Scientist: How does an antibody grip a helical surface where acidic and basic side chains sit close to leucines and a phenylalanine? It has to satisfy both kinds of charge while covering the greasy parts. The target is prefoldin subunit 1 from Galdieria: MEETVGQLRKEDLQRLYELQRHIYTLASQIESLEREKRIKEITLQQLQASTHHKPTVYQSVGRLFVLEDYDTLISSLNKEMEILGEQIRTKQKLKSQFEAKWESSRLTSVPKT

The starting antibody Fv is: VH: EVQLVESGGGLVKPGGSLKLSCTASGFTFSDYDMSWVRQTPEKRLEWVAFISAGGALTYYPDTVKGRFTISRDNAENTLYLQMSSLKSEDTAIYYCAREEDSAFDYWGLGTTLTVSS VL: DIQMTQSPSSLSASLGGRVTITCKASQDIADILAWYQHKPGKGPRLLIHYDFTLQPGIPSRFSGSGSGRDYSFSISNLEPEDVATYYCLQNYYGPSFGAGTKLELK

A model of the two together, with the target as the first chain:
């Protein structure tokens, strides 16, 4: 009886540990994506502040070409940030599924005291 | 009350193109990730495209990557699948599917694509 | 890509009986696995969600179990309406389906 109960607890704890590792991995991945998105946000802010103040410096290089490069760069940064936002959201949803499963398994596996 | 209605299927020659549509109702379409899934004549189910709720993130299996493009218009509650360079292996019933909690909880009735010489 | 090996490909059983269908994944899929019923002329119907949870309105005679790579789906007290093709889906590594099991009544 004690060995059977001990074995059930060991298997339950191993399953909870595996869920915890999935949650931790997703949390780490989300943090990495959030840092990447933050770097692009800062880059966008710096580009808008810097380029906004120097429109006449680019006349000799081909005025239309310079405007297209700036607009293209801004558009690319915004698209990249949208993609990162959706990647973060997708991983947060999966992390929430594992957290719900962990909580359910914990409640059914832990003896009441 | 959740409804997904596919349209745009038909007969196309190899190398051709076709665009499928799926009109959604009965739920807030812009809150849900969406997919296209097809059933082959051999009765196999194959996932062919994913798009995130906001539309910025898309994924495809290697079998259709570069040939199929999934898109959505959240203002019109419509999902699209643009298919090009069609092959006979693309012959299938194409389903629009809503994703919830890592499963496809609602599907349409499907629209049939036949690719034949 | 994750390969899902579903067995058997077809099955014949009596009314009131019990059947079991299995799916084996090529890698651990963390129980992110669903079961579908598909009848001709309709879209697939989600029966069992991940963590072996029945969808609302699905009878309790449908059940699922498993872990890691090995998963099972059972129907008890078979009824005529259960004649269909059944599929498993893993969605931990992006979606992939089993090949399907056609269930018929004797």
């Amino acid at each position: 009886m004690e060995e059977t109960v001990g074995q059930l607890r060991k298997e339950d704890l191993q399953r909870l540990y595996e869920l915890q590792r999935h949650i931790y991995t997703l949390a780490s991945q989300i943090e990495s994506l959030e840092r990447e998105k933050r770097i692009k946000e800062i880059t966008l802010q710096q580009l808008q502040a810097s380029t906004h103040h120097k429109p006449t410096v680019y006349q000799s290089v081909g005025r239309l070409f310079v405007l297209e490069d700036y607009d293209t760069l801004i558009s690319s940064l915004n698209k990249e940030m949208e993609i990162l936002g959706e990647q973060i959201r997708t991983k947060q949803k999966l992390k929430s599924q594992f957290e719900a499963k962990w909580e359910s398994s914990r409640l059914t596996s832990v003896p009441k005291t | 009350e959740v409804q997904l209605v596919e349209s745009g299927g038909g007969l196309v020659k190899p190398g051709g193109s076709l665009k499928l549509s799926c009109t959604a109702s009965g739920f807030t379409f812009s809150d849900y990730d969406m997919s296209w899934v097809r059933q082959t004549p051999e009765k196999r189910l194959e996932w062919v495209a994913f798009i995130s709720a906001g539309g910025a993130l898309t994924y495809y299996p290697d079998t259709v990557k570069g040939r199929f493009t999934i898109s959505r218009d959240n203002a019109e509650n419509t999902l699209y699948l643009q298919m090009s360079s069609l092959k006979s292996e693309d012959t299938a019933i194409y389903y629009c599917a809503r994703e919830e909690d890592s499963a496809f909880d609602y599907w349409g009735l499907g629209t049939t694509l036949t690719v034949s010489s | 890509d994750i390969q899902m090996t579903q067995s058997p490909s077809s099955l014949s059983a009596s009314l009131g009986g019990r059947v079991t269908i299995t799916c084996k994944a090529s890698q651990d899929i963390a129980d992110i696995l669903a079961w579908y019923q598909h009848k001709p002329g309709k879209g697939p119907r989600l029966l069992i969600h991940y963590d072996f949870t029945l969808q609302p309105g699905i009878p309790s005679r449908f059940s699922g179990s498993g872990s890691g790579r090995d998963y099972s789906f059972s129907i008890s007290n078979l009824e005529p309406e259960d004649v269909a093709t059944y599929y498993c889906l893993q969605n931990y590594y992006g979606p992939s389906f089993g090949a399907g099991t056609k269930l018929e009544l004797k």

Colleague: Every structure and outcome here comes from computational prediction, and none is a laboratory measurement. Numbering runs sequentially along each chain, without an antibody scheme. Binder residues carry VH or VL, and residues without a chain label are the target's. Each step is compared with the running best, initially the starting design.

Scientist: What happens with VH D31Y and VH S102N?

Colleague: The modelled interaction gets much weaker. Originally VH Asp31 in CDR-H1 makes a backbone hydrogen bond with Arg89, and VH Ser102 in CDR-H3 hydrogen-bonds to Gln97. Both replacements are bigger, but the variant has no reliable placement, so neither can be singled out.

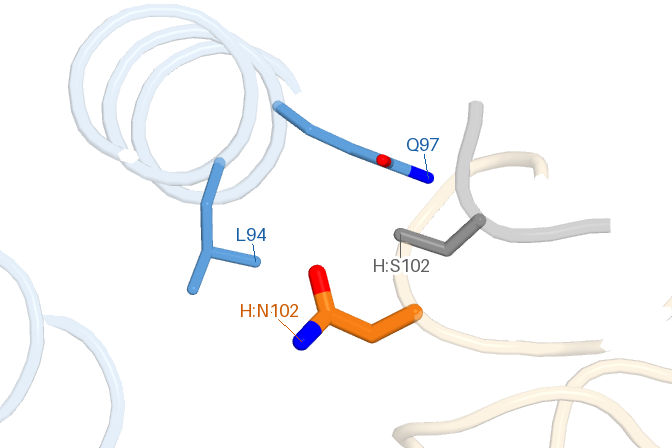
VH S102N near Leu94 and Gln97, with the old side chain gray, the new one orange and target residues blue. In every panel, a dashed line is a polar contact in that particular model; the description keeps to bonds found in a majority of the models.

Scientist: And VH Y59R with VL I32S?

Colleague: A large predicted loss. VL Ile32 in CDR-L1 lies against Leu94 and Phe98, whereas serine hydrogen-bonds to Lys101 instead. VH Tyr59 only grazes Gln87, and arginine finds no lasting partner. Giving up hydrophobic cover is a plausible cost, though the mutations aren't separated.

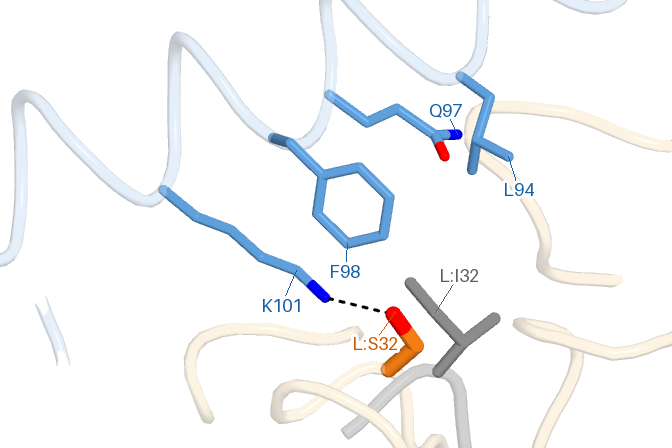
VL I32S with Leu94, Gln97, Phe98 and Lys101.

Scientist: What about G54A, A56P and L57M in VH, plus VL Y92E?

Colleague: That combination is expected to reduce affinity. The binder shifts pose, and the mutated CDR-H2 positions lose a backbone hydrogen bond to Glu86 and packing against Glu82, Ile83, Glu86 and Gln87. In CDR-L3, VL Glu92 still reaches His22 and Phe98, adding Leu19 and a salt bridge to Lys101, but that doesn't compensate. Removing glycine and adding proline may restrict the VH loop's shape.

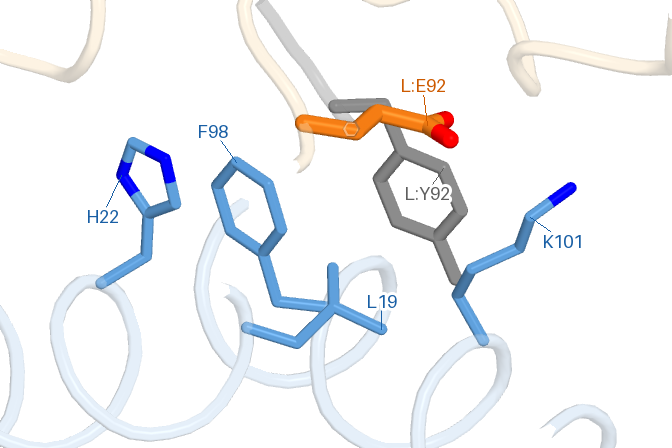
VL Y92E with Leu19, His22, Phe98 and Lys101, the old binder laid onto the new pose.

Scientist: Suppose VH takes Y59N and D101S, while VL takes A30K and Y50E?

Colleague: Predicted binding becomes far weaker, with no dependable pose. Beforehand, VH Asp101 and VL Tyr50 both hydrogen-bond with Gln97, and VL Ala30 rests on His22 and Phe98. New charges may suit those surroundings poorly, but there are no trustworthy contacts to confirm it.

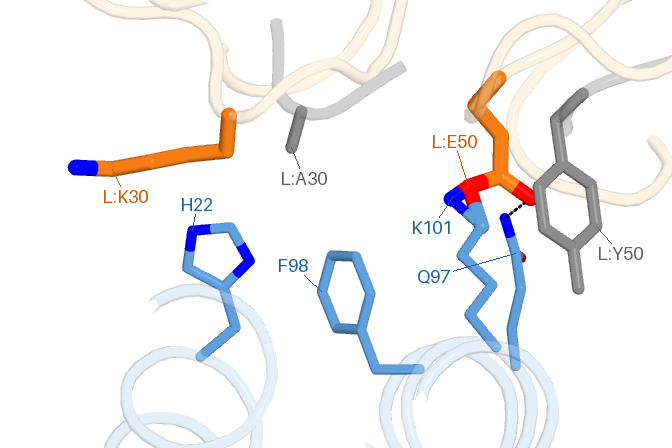
VL A30K and VL Y50E with His22, Gln97, Phe98 and Lys101.

Scientist: How do VL I32W and VL Y92H fare?

Colleague: They bring a large predicted loss. VL Ile32 and VL Tyr92 both touch Phe98, and the tyrosine hydrogen-bonds to His22. Tryptophan might crowd this patch, while histidine offers a smaller ring. That remains a guess, because the variant's placement is uncertain.

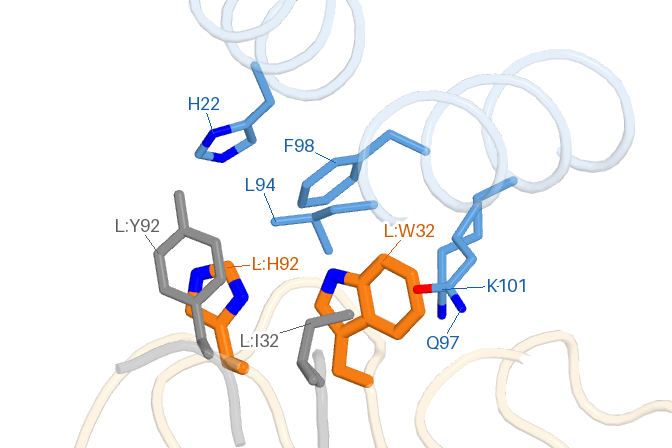
VL I32W and VL Y92H with His22, Leu94, Gln97, Phe98 and Lys101.

Scientist: And VH Y59H alongside A30Y, D31G and Y92H in VL?

Colleague: Expected affinity falls sharply, and no convincing pose emerges. Glycine removes the VL Asp31 carboxylate that bridges Arg15 and Lys101, while the other VL mutations alter residues facing His22 and Phe98. Any of these could contribute.

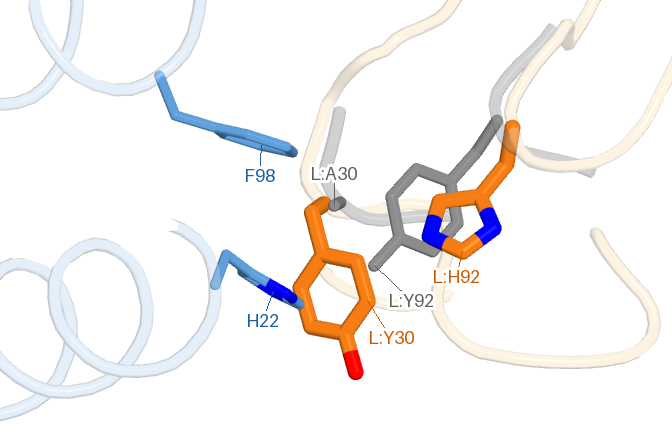
VL A30Y and VL Y92H near His22 and Phe98, the variant laid onto the earlier pose.

Scientist: What comes of VL A30M with VL Y50N?

Colleague: The modelled interaction gets stronger, making this the running best. VL Met30 keeps alanine's contacts with His22 and Phe98 and extends to Arg15, Glu18 and Leu19. In CDR-L2, VL Asn50 merely brushes Gln97, giving up tyrosine's hydrogen bond. Elsewhere, VL Asp51 gains a salt bridge to Lys101, and VL Tyr92 settles against His22. Methionine's long, flexible reach is the likely benefit, though it isn't tested alone.

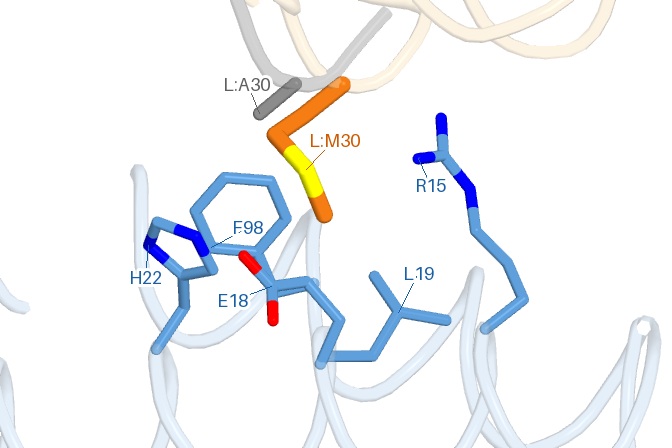
VL A30M with Arg15, Glu18, Leu19, His22 and Phe98.

Scientist: Carrying both forward, what do VH A53L and VL M30L do?

Colleague: They are expected to reduce affinity. VH Ala53 hardly meets Glu86 and Arg89, and leucine there leans on Arg89. However, the backbone hydrogen bonds from VH Gly55 to Glu86 and VH Asp101 to Gln97 disappear. VL Leu30 also loses Arg15 and Glu18, perhaps because its branched chain reaches less far than methionine.

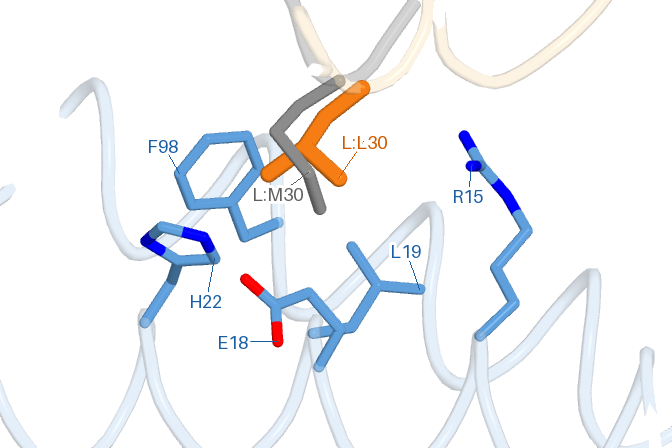
VL M30L with Arg15, Glu18, Leu19, His22 and Phe98.

Scientist: What about VH A53K with VL N50S?

Colleague: A predicted loss. VL Ser50 gains a hydrogen bond to Gln97, but VH Lys53 puts positive charge beside Arg89, and VH Gly55 again loses its bond to Glu86. Since leucine and lysine both accompany that loss, bulk here may disturb the loop regardless of charge.

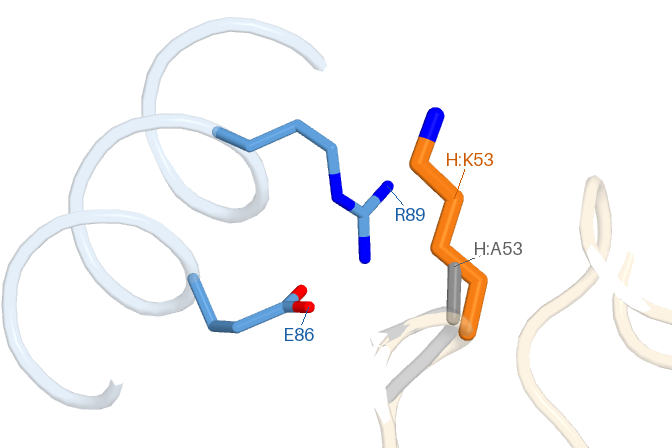
VH A53K with Glu86 and Arg89.

Scientist: And the step combining VH S102M with VL I32T?

Colleague: The modelled interaction weakens. VH Met102 trades serine's hydrogen bond for packing against Leu94 and Gln97, and VH Asp101 loses its Gln97 bond too. VL Thr32 leaves Phe98 to hydrogen-bond with Lys101, much as serine did. VL Met30 gains a backbone bond to Lys101 but comes off His22 and Phe98. These polar contacts seem a poor exchange for covering the aromatic patch.

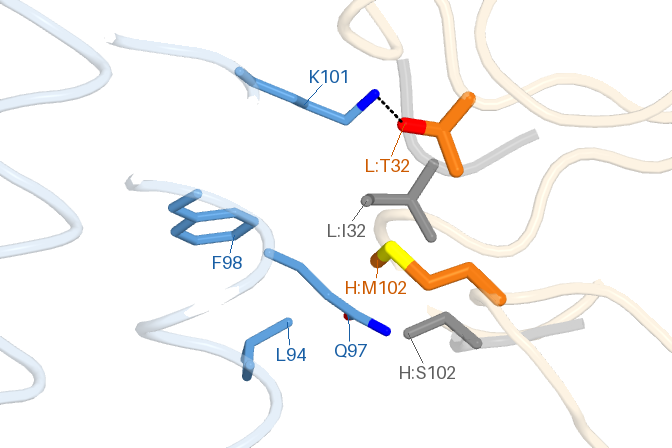
VH S102M and VL I32T with Leu94, Gln97, Phe98 and Lys101.

Scientist: Suppose VH takes T58Q, and VL takes D31E, N50Y and Q55H?

Colleague: That gives a predicted gain, and all four enter the running best. Restored VL Tyr50 hydrogen-bonds to the Gln97 backbone and lies against Gln97 and Lys101, where asparagine offered little. VL Glu31 keeps the salt bridges to Arg15 and Lys101, without aspartate's packing on the latter, and VL Tyr92 picks up Leu94. Neither VH position 58 nor VL position 55 steadily touches the target, before or after. The tyrosine is an appealing explanation, but its contribution isn't isolated.

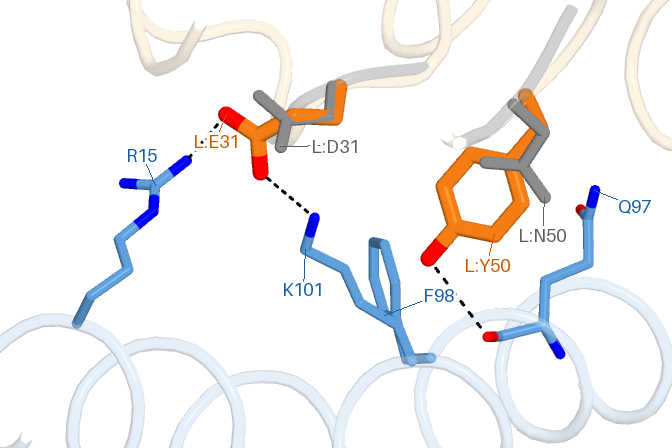
VL D31E and VL N50Y with Arg15, Gln97, Phe98 and Lys101.

Scientist: From there, how do VH S52G and VH S102A fare?

Colleague: They are expected to reduce affinity greatly. Each removes a hydroxyl, and the serines' hydrogen bonds, to Glu86 and Gln97 respectively, vanish. VH Asp101 also loses Gln97, and VL Tyr50 loses Lys101. A new backbone bond from VH Leu57 to Glu86 doesn't make up for it, suggesting that small size alone is insufficient at one or both positions.

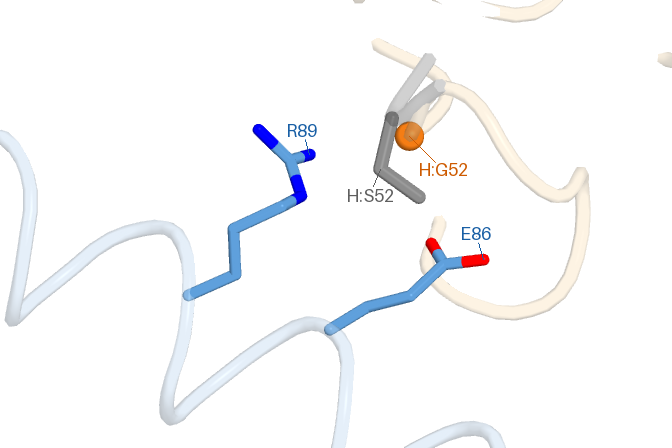
VH S52G with Glu86 and Arg89.

Scientist: What happens with VH D33S and VL Y50R?

Colleague: The modelled interaction gets far weaker. In the running best, VH Asp33 forms salt bridges with Arg89 and Lys93, and serine holds neither. VL Arg50 only skims Gln97, losing the ring's packing and the hydrogen bond. CDR-H2 contacts also rearrange, adding Thr90 and dropping Glu82. Lost charge pairing and lost aromatic contact could both matter.

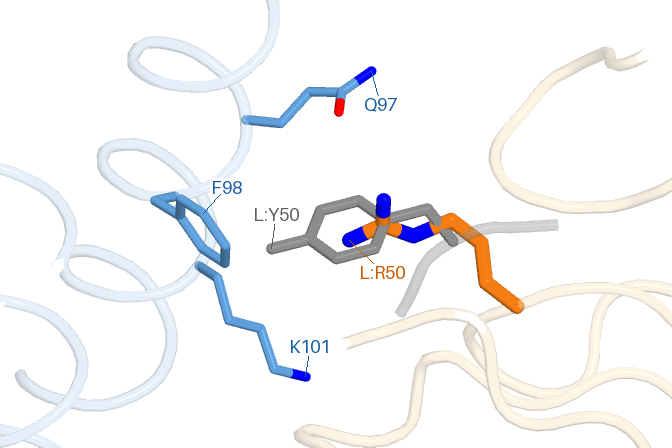
VL Y50R with Gln97, Phe98 and Lys101.

Scientist: And VH D33H with VL Y92F?

Colleague: Another large predicted loss, this time without a reliable pose. Histidine removes the negative charge facing Arg89 and Lys93. Phenylalanine keeps the ring that meets Leu94 and Phe98, but lacks the hydroxyl that presumably bonds to His22. Their effects can't be separated.

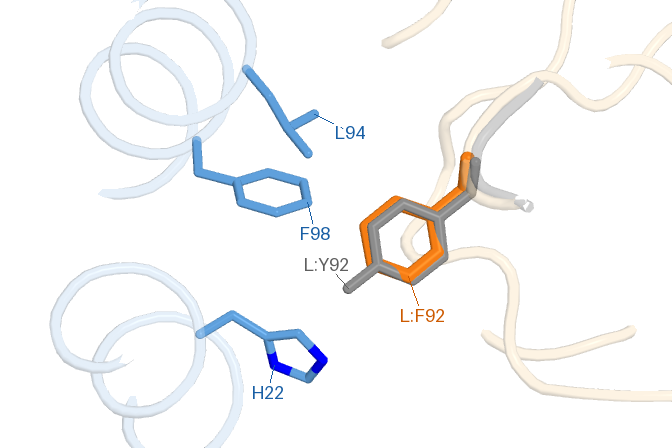
VL Y92F with His22, Leu94 and Phe98, the variant laid onto the earlier pose.

Scientist: What about VH D33T with VH G54K?

Colleague: Expected affinity drops steeply, and the placement is again uncertain. Threonine cannot replace aspartate's salt bridges, and lysine may hinder the turn where VH Gly54 makes its backbone bond to Glu86. Every replacement of VH Asp33 accompanies a large predicted loss, which suggests its charge matters, although each has a companion mutation.

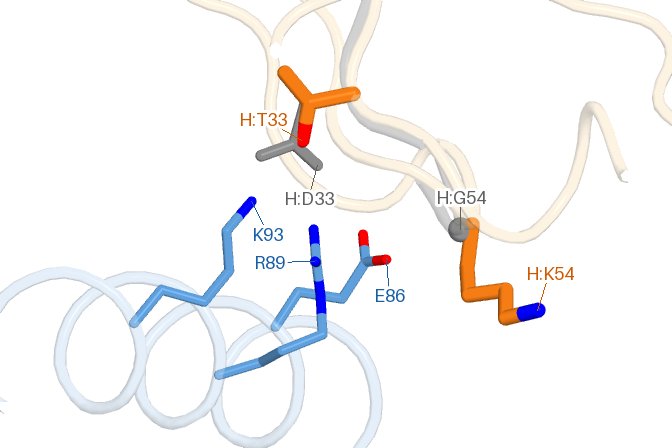
VH D33T and VH G54K with Glu86, Arg89 and Lys93, the variant laid onto the earlier pose.

Scientist: What comes of VL L33I with VL Y93N?

Colleague: The pair is expected to enhance affinity and joins the running best. Neither position has a lasting target contact before or after, and VL Tyr92 actually loses its packing against Leu94 and Phe98. The contacts don't explain this gain.

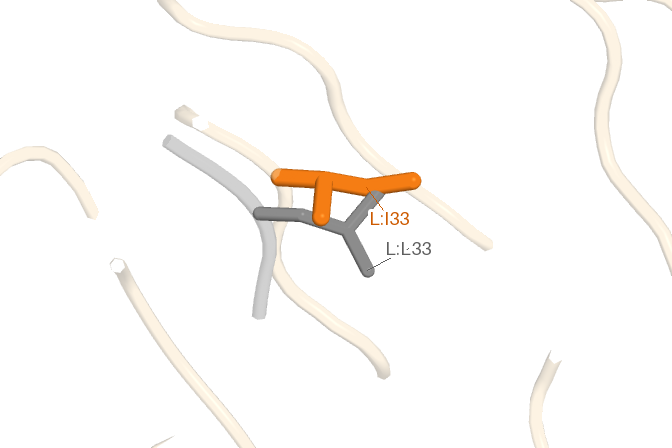
VL L33I, with no target residue close enough to be drawn.

Scientist: Which design comes out best overall?

Colleague: That one. It carries VH T58Q and, in VL, A30M, D31E, L33I, Q55H and Y93N. Its modelled interaction is far stronger than the starting design's, and its interface is confidently predicted. Its sequence is: VH: EVQLVESGGGLVKPGGSLKLSCTASGFTFSDYDMSWVRQTPEKRLEWVAFISAGGALQYYPDTVKGRFTISRDNAENTLYLQMSSLKSEDTAIYYCAREEDSAFDYWGLGTTLTVSS VL: DIQMTQSPSSLSASLGGRVTITCKASQDIMEIIAWYQHKPGKGPRLLIHYDFTLHPGIPSRFSGSGSGRDYSFSISNLEPEDVATYYCLQNYNGPSFGAGTKLELK

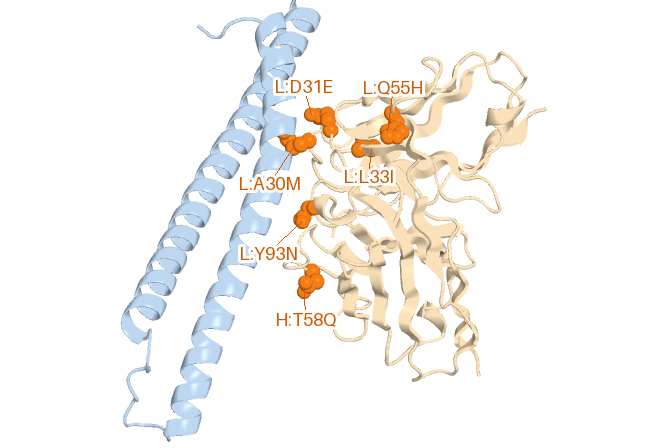
The final complex, with the target pale blue, the binder pale orange and side chains that differ from the start as orange spheres.

Scientist: So what does this target want from a binder?

Colleague: The predictions favor acids facing its basic residues: VH Asp33 for Arg89 and Lys93, and VL Glu31 or aspartate for Arg15 and Lys101, supported by VL Asp28 and VL Asp51. Around Glu86, they favor a compact CDR-H2, with the VH Ser52 hydroxyl, a small VH Ala53, backbone hydrogen bonds from VH positions 54 to 56, and packing from VH Leu57. Gln97 takes hydrogen bonds from VH Ser102 and the VH Asp101 backbone.

Around Phe98 and His22, they favor long, flexible VL Met30, hydrophobic VL Ile32, and tyrosines at VL positions 50 and 92. They argue against removing those acids or serine hydroxyls, crowding CDR-H2, placing positive charge beside Arg89, and making VL position 32 polar or very bulky. Because the mutations always come in groups, each preference remains an inference.